# Mutating an antibody Fv against a bacterial BON domain

The surface covered by this antibody Fv was largely helical, a mixture of nonpolar, hydroxyl-bearing and basic side chains bordered by loop. It belonged to a BON domain-containing protein from Vibrio parahaemolyticus. All structures here were modelled, and every effect on binding was judged from those models, not measured.

Target sequence: DSKITTIVKTRLLMDTNVSGTDIDVTTENKTVTLTGKVNSDAEHDLALSIANNTNDVNKVVDKIEVVQ

Starting Fv: VH: QVQLVQSGAEVKKPGASVKVSCKASGYTFTKYLINWVRQAPGQGLEWMGLIFPKDGDTNYAQKLQGRVTMTTDTSTSTAYMELRSLRSDDTAVYYCARPYKADGLSYWGQGTLVTVSS VL: DIQMTQSPSSLSASVGDRVTITCKASQNILNYLGWYQQKPGKAPKRLIYSASSLDSGVPSRFSGSGSGTEFTLTISNLQPEDFATYYCQQTFDLPLTFGQGTKLEIK

Predicted starting complex, target first:
């Protein structure tokens, strides 16, 4: 789970279209939970896609708030 | 403009330690992670690990676990990589690098040659 | 760990040629693959990200393709400044791993 958390955090911080510093990532039993704020629906969708495309992830729990 | 400027070359004996610095400028230091990559003379690139400056979290290559420590000083926008118990096969150019667009490595420091010889 | 295997290890070609370098992953890495160019004494420079996306300022004669386990870098209309070593790198899983490199020599 710590490897999954690191990969998701890395991708969120490296994508110029997502404000990675406002999203917290936790992983338990291959379930990734994303918590925090993004500035658009596009950023929200991208954050979920990043987590869902990560190796060995079974489920993504979306707790992201879109603030416009 | 983004710059990563590394400390100068070092010559060390086996068993010693080395600490390479990487001073960042031109961006918000805590927004991007820093990777460390090394390259032995005439050899390919080897990823050593990474650090998140915002919270200090690290992930190290397994073969270096126990010998490497990566840290940051956010007040000086500087990342550090310390490698302990040096061996001759640790002779390499050490790079710090930062991502941009996707999770690859877009911005690289100039490299720091560390020579380990008896 | 995900092993990245490049072929060929080295090649020679003439200005104007089209060359292809292959990178194979030991498991599916989707499109999490970058290509890097390194000239002697310099840090690597990223050419391609996400398997096929051209990085800013990289000439269009460079192109990347592939997904899953097999990827290619193609250099069309080879120029003298393209003499370098080329590396692929996967970013799908930790540890991040590079191919062993391909040395391109210009005749």
């Amino acid at each position: 789970d710590s490897k999954i958390t690191t990969i998701v955090k890395t991708r969120l911080l490296m994508d110029t279209n997502v404000s990675g510093t406002d999203i917290d990532v936790t992983t338990e039993n291959k379930t990734v939970t994303l918590t925090g704020k993004v500035n658009s629906d596009a950023e929200h969708d991208l954050a979920l896609s990043i987590a869902n495309n990560t190796n060995d992830v079974n489920k993504v729990v979306d707790k992201i708030e879109v603030v416009q | 403009q983004v710059q990563l400027v590394q400390s100068g070359a070092e010559v060390k004996k086996p068993g010693a330690s080395v600490k390479v610095s990487c001073k960042a400028s031109g961006y918000t230091f805590t927004k991007y992670l820093i990777n460390w990559v090394r390259q032995a003379p005439g050899q390919g690139l080897e990823w050593m690990g990474l650090i998140f400056p915002k919270d200090g979290d690290t992930n190290y290559a397994q073969k270096l676990q126990g010998r490497v420590t990566m840290t940051t000083d956010t007040s000086t926008s500087t990342a550090y990589m310390e490698l302990r118990s040096l061996r001759s096969d640790d002779t390499a150019v050490y790079y710090c690098a930062r991502p941009y667009k996707a999770d690859g490595l877009s911005y690289w420091g100039q490299g720091t040659l560390v020579t380990v010889s008896s | 760990d995900i092993q990245m295997t490049q072929s060929p290890s080295s090649l020679s070609a003439s200005v104007g040629d089209r060359v292809t370098i292959t990178c194979k992953a030991s498991q599916n890495i989707l499109n999490y693959l970058g290509w890097y160019q390194q000239k002697p004494g310099k840090a690597p420079k990223r050419l391609i990200y996400s398997a096929s996306s051209l990085d800013s300022g990289v000439p269009s004669r460079f192109s990347g393709s592939g997904s899953g386990t097999e990827f290619t870098l193609t250099i069309s209309n080879l120029q003298p400044e393209d003499f370098a070593t080329y590396y692929c790198q996967q970013t799908f899983d930790l540890p991040l791993t590079f191919g062993q490199g391909t040395k391109l020599e210009i005749k």

Numbering runs sequentially along each chain. Antibody residues are marked VH or VL, and unmarked residues belong to the target.

At the start, VH L33, VH L50 and VH F52 lay against T6, K9, T10 and L13, while VH P99 met M14. VH D55 and VH D57 formed salt bridges with K9, as did VH D103 with R11. The light chain's CDR-L3 reached K3, T6, I7, R11 and N55. Each variant was made from, and compared with, the working design, meaning the best one up to that point.

## VL Y32W

VL Y32W, in CDR-L1, was predicted to be deleterious. The tyrosine had packed against R11, and with tryptophan the complex could not be modelled with confidence. Aromatic rings often pair well with arginine, but the larger indole may have been too bulky here.

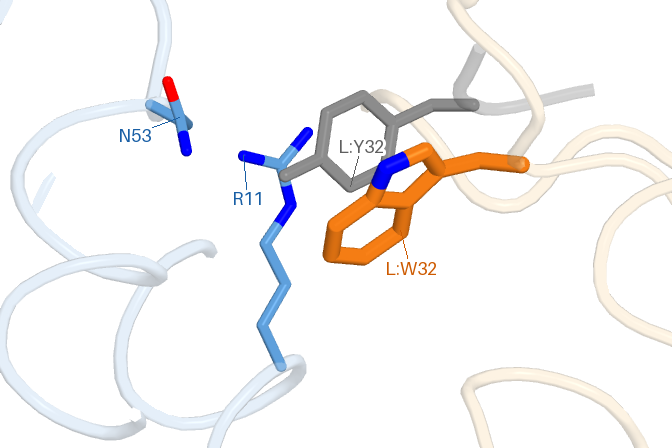
VL Y32W is shown near R11 and N53, with the old side chain gray, the new one orange and target residues blue. Each close-up shows one of several predicted models, with close polar atoms joined by dashes; the text goes by what most predictions agree on, which may be fewer bonds.

## VH D57Q/VL D93Q

The pair VH D57Q/VL D93Q was also deleterious in the prediction. VH D57 in CDR-H2 had formed a salt bridge with K9, and VL D93 in CDR-L3 a hydrogen bond with N55. No reliable binding mode emerged for the variant. Glutamine is longer than aspartate and uncharged, so either contact could have suffered.

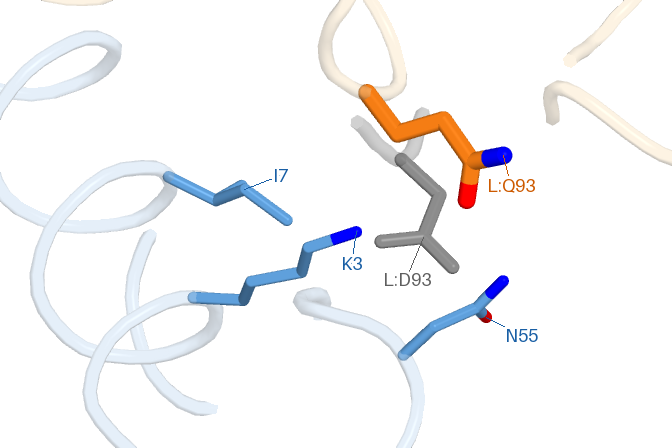
VL D93Q is shown with K3, I7 and N55.

## VH D57Q/VL F92D

A deleterious effect was likewise computed for VH D57Q/VL F92D. VL F92 in CDR-L3 had packed on N55 and hydrogen-bonded to R11 through its backbone. The variant, whose placement was uncertain, gave up both that ring and the charge facing K9. VH D57Q was common to this pair and the previous one, but was never tested alone.

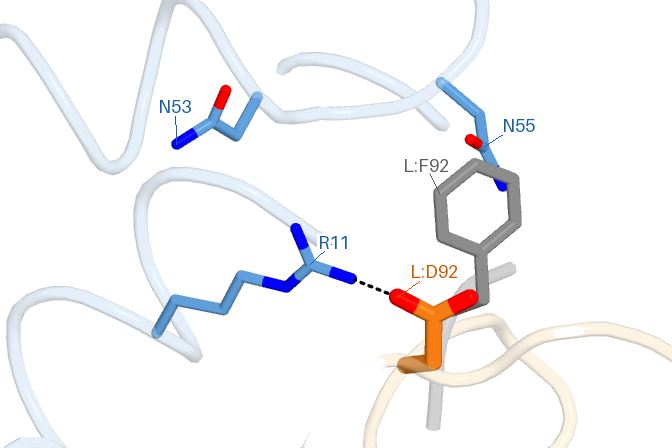
VL F92D is shown with R11, N53 and N55.

## VL Y32N

VL Y32N was predicted to be strongly beneficial and became the working design. Where tyrosine had packed on R11, asparagine only grazed it, and the larger changes lay elsewhere. VH L33 gained packing on L13 and M14, and VH Y32 on T16. VH L50 and VH F52 lost their packing on T6, and VH D103 its packing on R11.

This pattern suggested that removing a bulky ring let the Fv settle differently on the helix, a reading consistent with the tryptophan result.

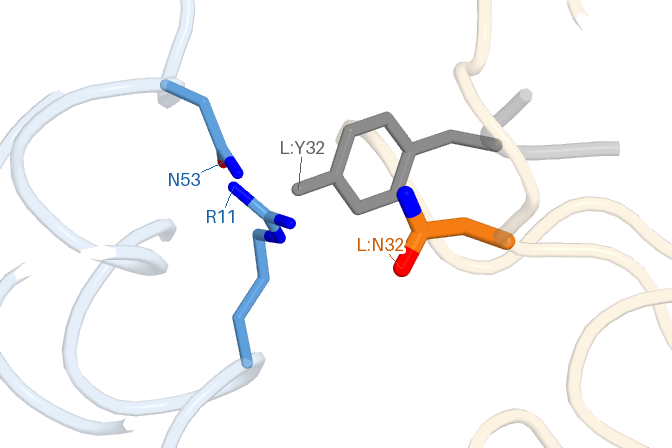
VL Y32N is shown with R11 and N53.

## VL N32D

VL N32D, at the same position, was predicted to be strongly deleterious. Aspartate turned the glancing contact with R11 into a salt bridge, while VL F92 lost the packing it had by then acquired on N53. Small size was evidently not enough. The cost of desolvating a carboxylate, or the disturbance nearby, may have outweighed the new ion pair, and the design kept asparagine.

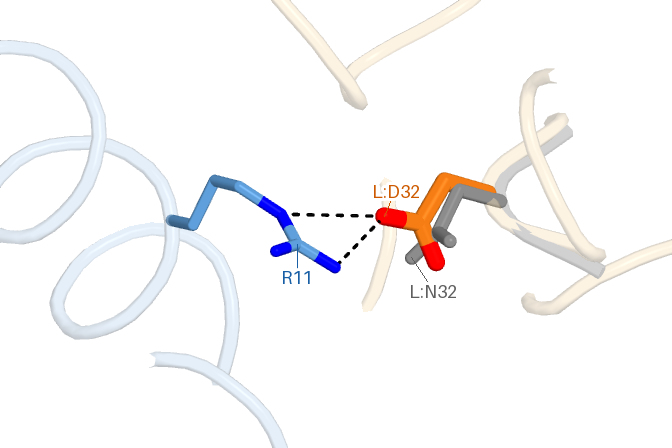
VL N32D is shown with R11.

## VH D55F

The computed effect of VH D55F was severely deleterious. This CDR-H2 aspartate had been salt-bridged to K9, and phenylalanine left the complex without a dependable model. A ring cannot balance the lysine's charge as a carboxylate does, which probably explained the loss.

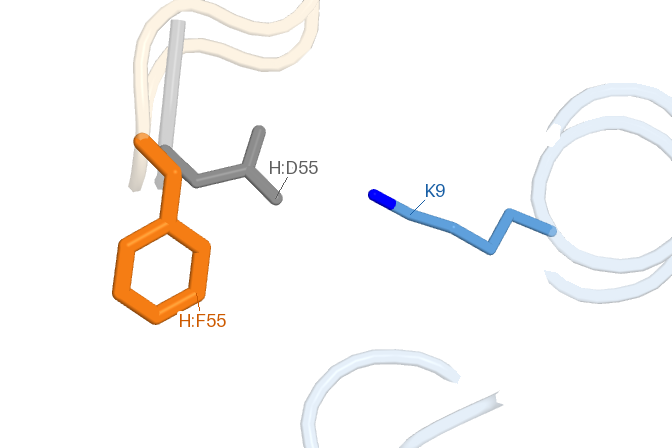
VH D55F is shown with K9, the variant laid onto the earlier design's pose.

## VL L94Q

VL L94Q was predicted to be highly deleterious. The CDR-L3 leucine had rested on T6, I7 and T10, whose methyl groups offered a nonpolar patch along the helix. With glutamine, the position of the Fv became uncertain. An amide was probably a poor substitute on a surface that suited a branched hydrocarbon.

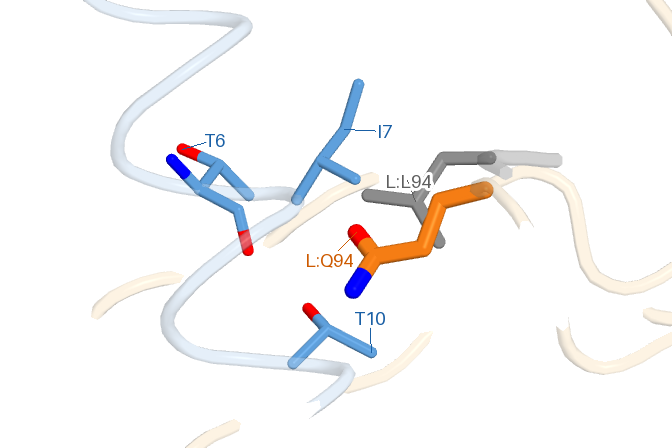
VL L94Q is shown with T6, I7 and T10, the variant laid onto the earlier design's pose.

## VH K31S/VH Y100L

Together, VH K31S/VH Y100L were predicted to be deleterious. In CDR-H1, serine packed on T21 as lysine had. In CDR-H3, tyrosine had just brushed T16, and leucine brushed both L13 and T16. These small differences did not explain the decline, and neither mutation could be singled out.

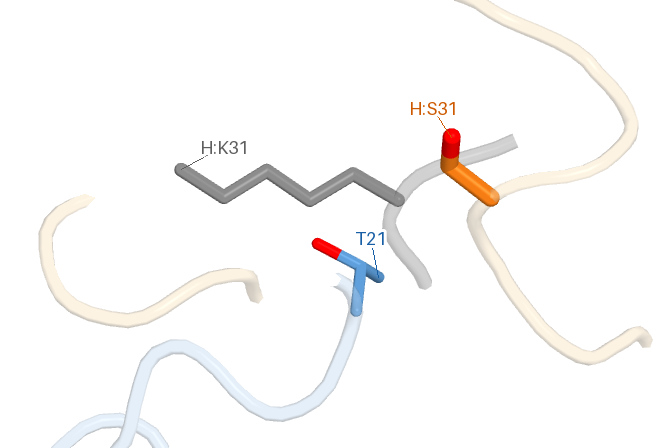
VH K31S is shown with T21.

## VH Y32D

For VH Y32D, in CDR-H1, the prediction was beneficial, and the mutation joined VL Y32N in the working design. The tyrosine had packed on T16, whereas aspartate made only slight contact with L13. VH K54 exchanged a hydrogen bond to the backbone of T21 for a salt bridge with D24, on a strand of the target. VH P99 lost its packing on T16, and VH K101 its backbone hydrogen bond to that residue.

The benefit therefore seemed indirect, perhaps arising because the smaller side chain let the heavy-chain loops shift toward a better arrangement.

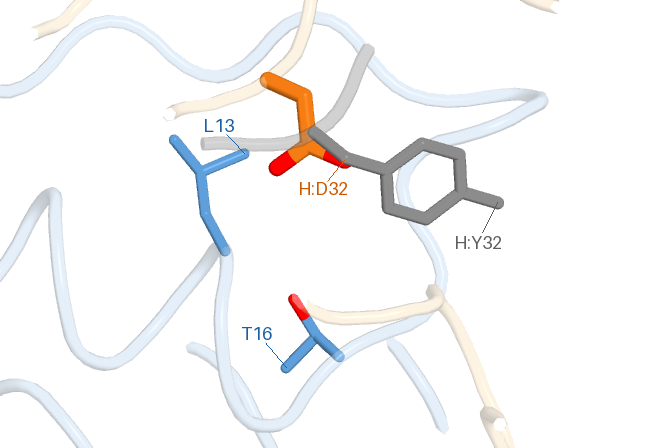
VH Y32D is shown with L13 and T16.

## VH A102Y

VH A102Y was predicted to be neutral and was not retained. The CDR-H3 alanine had packed on N17, while tyrosine skimmed M14, D15, T16 and N17 without settling against any of them. There appeared to be room for a ring beside this loop, but little to gain from one.

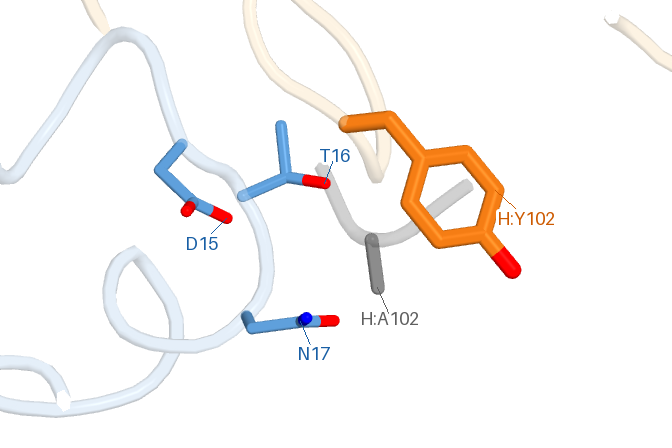
VH A102Y is shown with D15, T16 and N17, the old binder laid onto the new pose.

## VL F92A

Truncation by VL F92A was strongly deleterious in the prediction. The phenylalanine now packed on R11, N53 and N55, and the alanine variant could not be placed with any certainty. A broad ring can lie against the flat guanidinium and amide groups of such residues, whereas a methyl group would probably fall short of them.

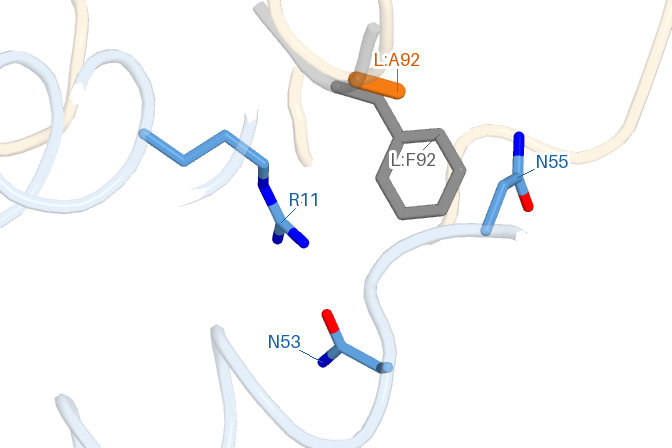
VL F92A is shown with R11, N53 and N55, the variant laid onto the earlier design's pose.

## VH T58I/VL T91V

VH T58I/VL T91V was predicted to be beneficial, and both mutations were carried forward. Neither threonine nor isoleucine at VH 58, in CDR-H2, made lasting contact with the target. In CDR-L3, VL T91 had been at the fringe of R11, M14 and D15, whereas valine packed on M14. VH D57 gained a hydrogen bond to T6, and the framework engaged T16, with VL R46 hydrogen-bonding and VL Y49 packing.

Valine has nearly the shape of threonine, with a methyl in place of the hydroxyl, and so suits a methionine partner. That was a plausible source of the gain, but a contribution from VH T58I could not be excluded.

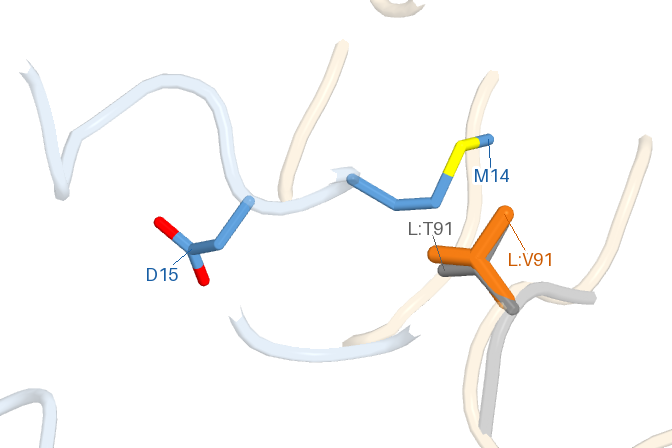
VL T91V is shown with M14 and D15.

## VH L33T/VL L30H

A large deleterious effect was predicted for VH L33T/VL L30H. VH L33 in CDR-H1 had packed on T10 and L13, and VL L30 in CDR-L1 on N53. The variant yielded no trustworthy complex. Both leucines gave way to more polar residues of different shape, so lost packing at either site could have been responsible.

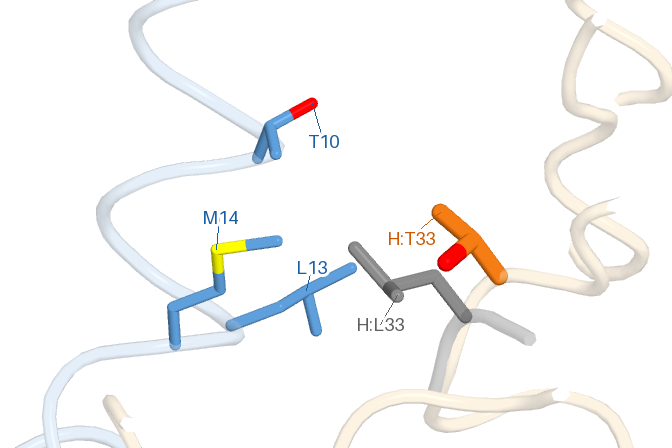
VH L33T is shown with T10, L13 and M14.

## VL L94R

VL L94R was predicted to be strongly deleterious. Leucine had been packing on T6 and I7, and with arginine the binding mode was unresolved. A long, charged side chain probably fitted this patch poorly, especially on a helix already bearing K9 and R11. As with glutamine, the result pointed to a need for nonpolar contact.

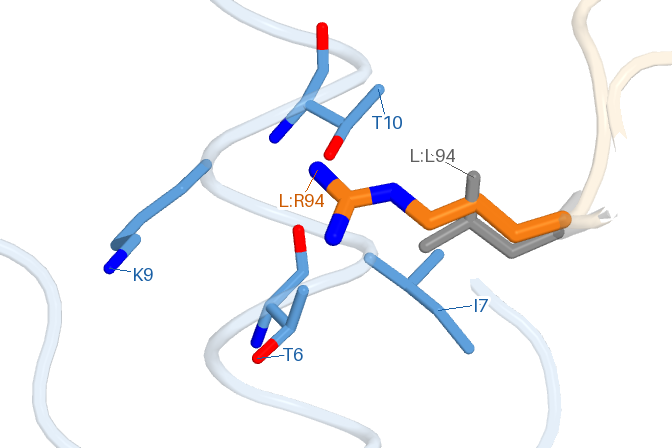
VL L94R is shown with T6, I7, K9 and T10, the variant laid onto the earlier design's pose.

## VH L33Y

On its own, VH L33Y was computed to be very deleterious. The leucine had fitted against T10 and L13, and no convincing model was obtained with tyrosine. A long, rigid ring may have crowded the helix. Together with the earlier threonine variant, confounded though it was, this suggested a site matched to leucine's size and shape.

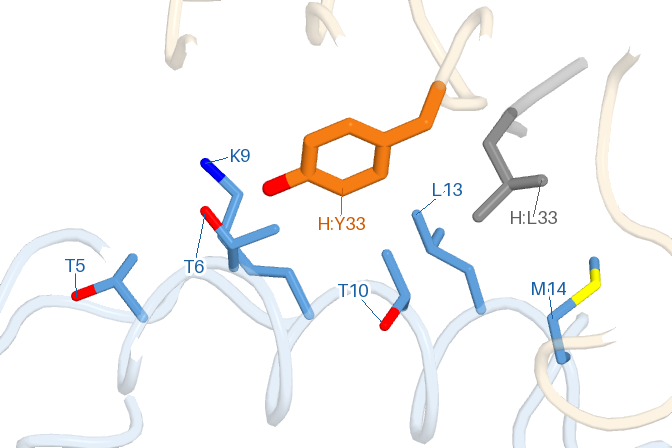
VH L33Y is shown with T5, T6, K9, T10, L13 and M14.

## VH D57E

The chemically conservative VH D57E was predicted to be strongly deleterious. Glutamate kept both the hydrogen bond to T6 and the salt bridge with K9. However, VH P99 lost its packing on L13, and VL R46 its hydrogen bond to T16. Accommodating the extra methylene may have displaced the Fv enough to loosen these distant contacts. Glutamine, present in the earlier deleterious pairs, has the same added length.

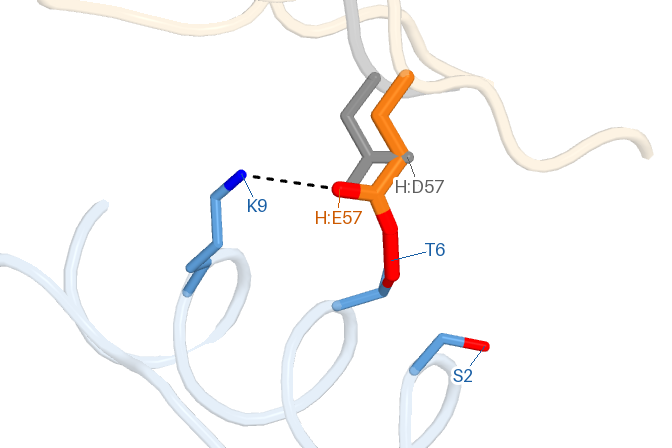
VH D57E is shown with S2, T6 and K9.

## VL F92N

VL F92N proved heavily deleterious in the prediction. Phenylalanine had packed on R11 and N53, and asparagine left the pose in doubt. Like alanine and aspartate before it, asparagine lacked the ring's broad surface, and its hydrogen-bonding capacity apparently did not compensate.

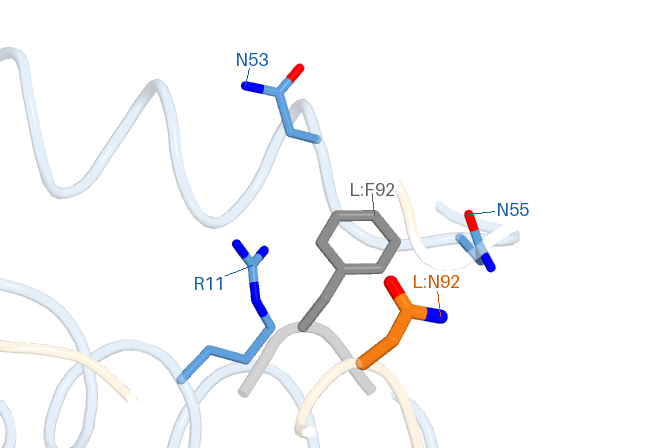
VL F92N is shown with R11, N53 and N55.

## VH D55R

Reversing a charge with VH D55R was predicted to be severely deleterious. The aspartate had paired with K9, and the arginine variant had no well-defined placement. Repulsion from the lysine was possible, but phenylalanine had also fared badly, so loss of the carboxylate was the simplest shared explanation.

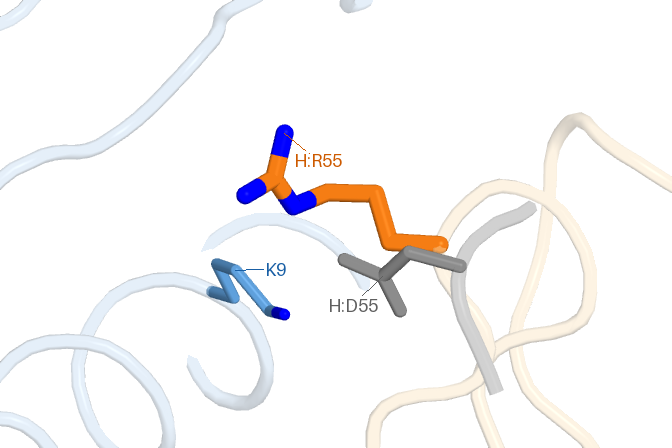
VH D55R is shown with K9, the variant laid onto the earlier design's pose.

## The resulting design

The best design carried VH Y32D, VH T58I, VL Y32N and VL T91V. It was predicted to bind far better than the starting Fv, and its interface was modelled with confidence.

Final Fv: VH: QVQLVQSGAEVKKPGASVKVSCKASGYTFTKDLINWVRQAPGQGLEWMGLIFPKDGDINYAQKLQGRVTMTTDTSTSTAYMELRSLRSDDTAVYYCARPYKADGLSYWGQGTLVTVSS VL: DIQMTQSPSSLSASVGDRVTITCKASQNILNNLGWYQQKPGKAPKRLIYSASSLDSGVPSRFSGSGSGTEFTLTISNLQPEDFATYYCQQVFDLPLTFGQGTKLEIK

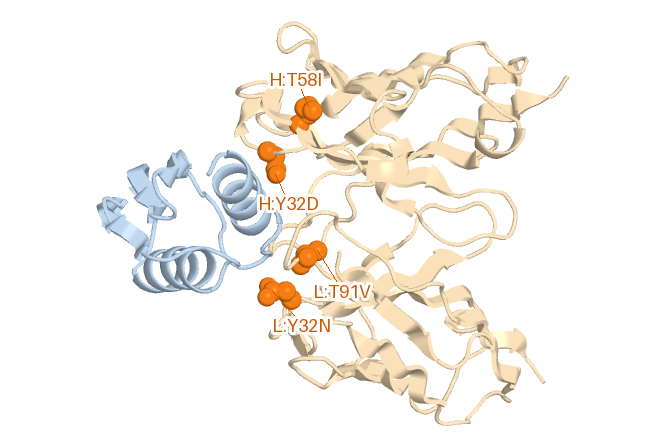
The whole final complex is shown with the target pale blue, the binder pale orange and side chains that differ from the start as orange spheres.

## What this target wanted from a binder

The predictions favored closely fitted nonpolar side chains along the helix: VL L94 on T6 and I7, and VH L33 on T10 and L13, supported by VH L50, VH F52 and VH P99. Valine at VL 91 suited M14, although it was tested only alongside VH T58I. An aromatic ring at VL 92 was preferred against R11 and N53.

At K9, they favored an acidic residue at VH 55 and the short carboxylate of aspartate at VH 57. Around this core, the model placed VH K54 with D24, VL D93 with N55, and VL R46 and VL Y49 with T16, though none was mutated alone. Smaller residues were preferred to tyrosine at position 32 of both chains, with neutral asparagine in VL and aspartate in VH.

The predictions disfavored polar or charged residues at VL 94, small ones at VL 92, extra bulk at VH 33, extra length at VH 57 and loss of the acid at VH 55. At VL 32 they disfavored both large rings and aspartate, even though the latter formed a salt bridge with R11.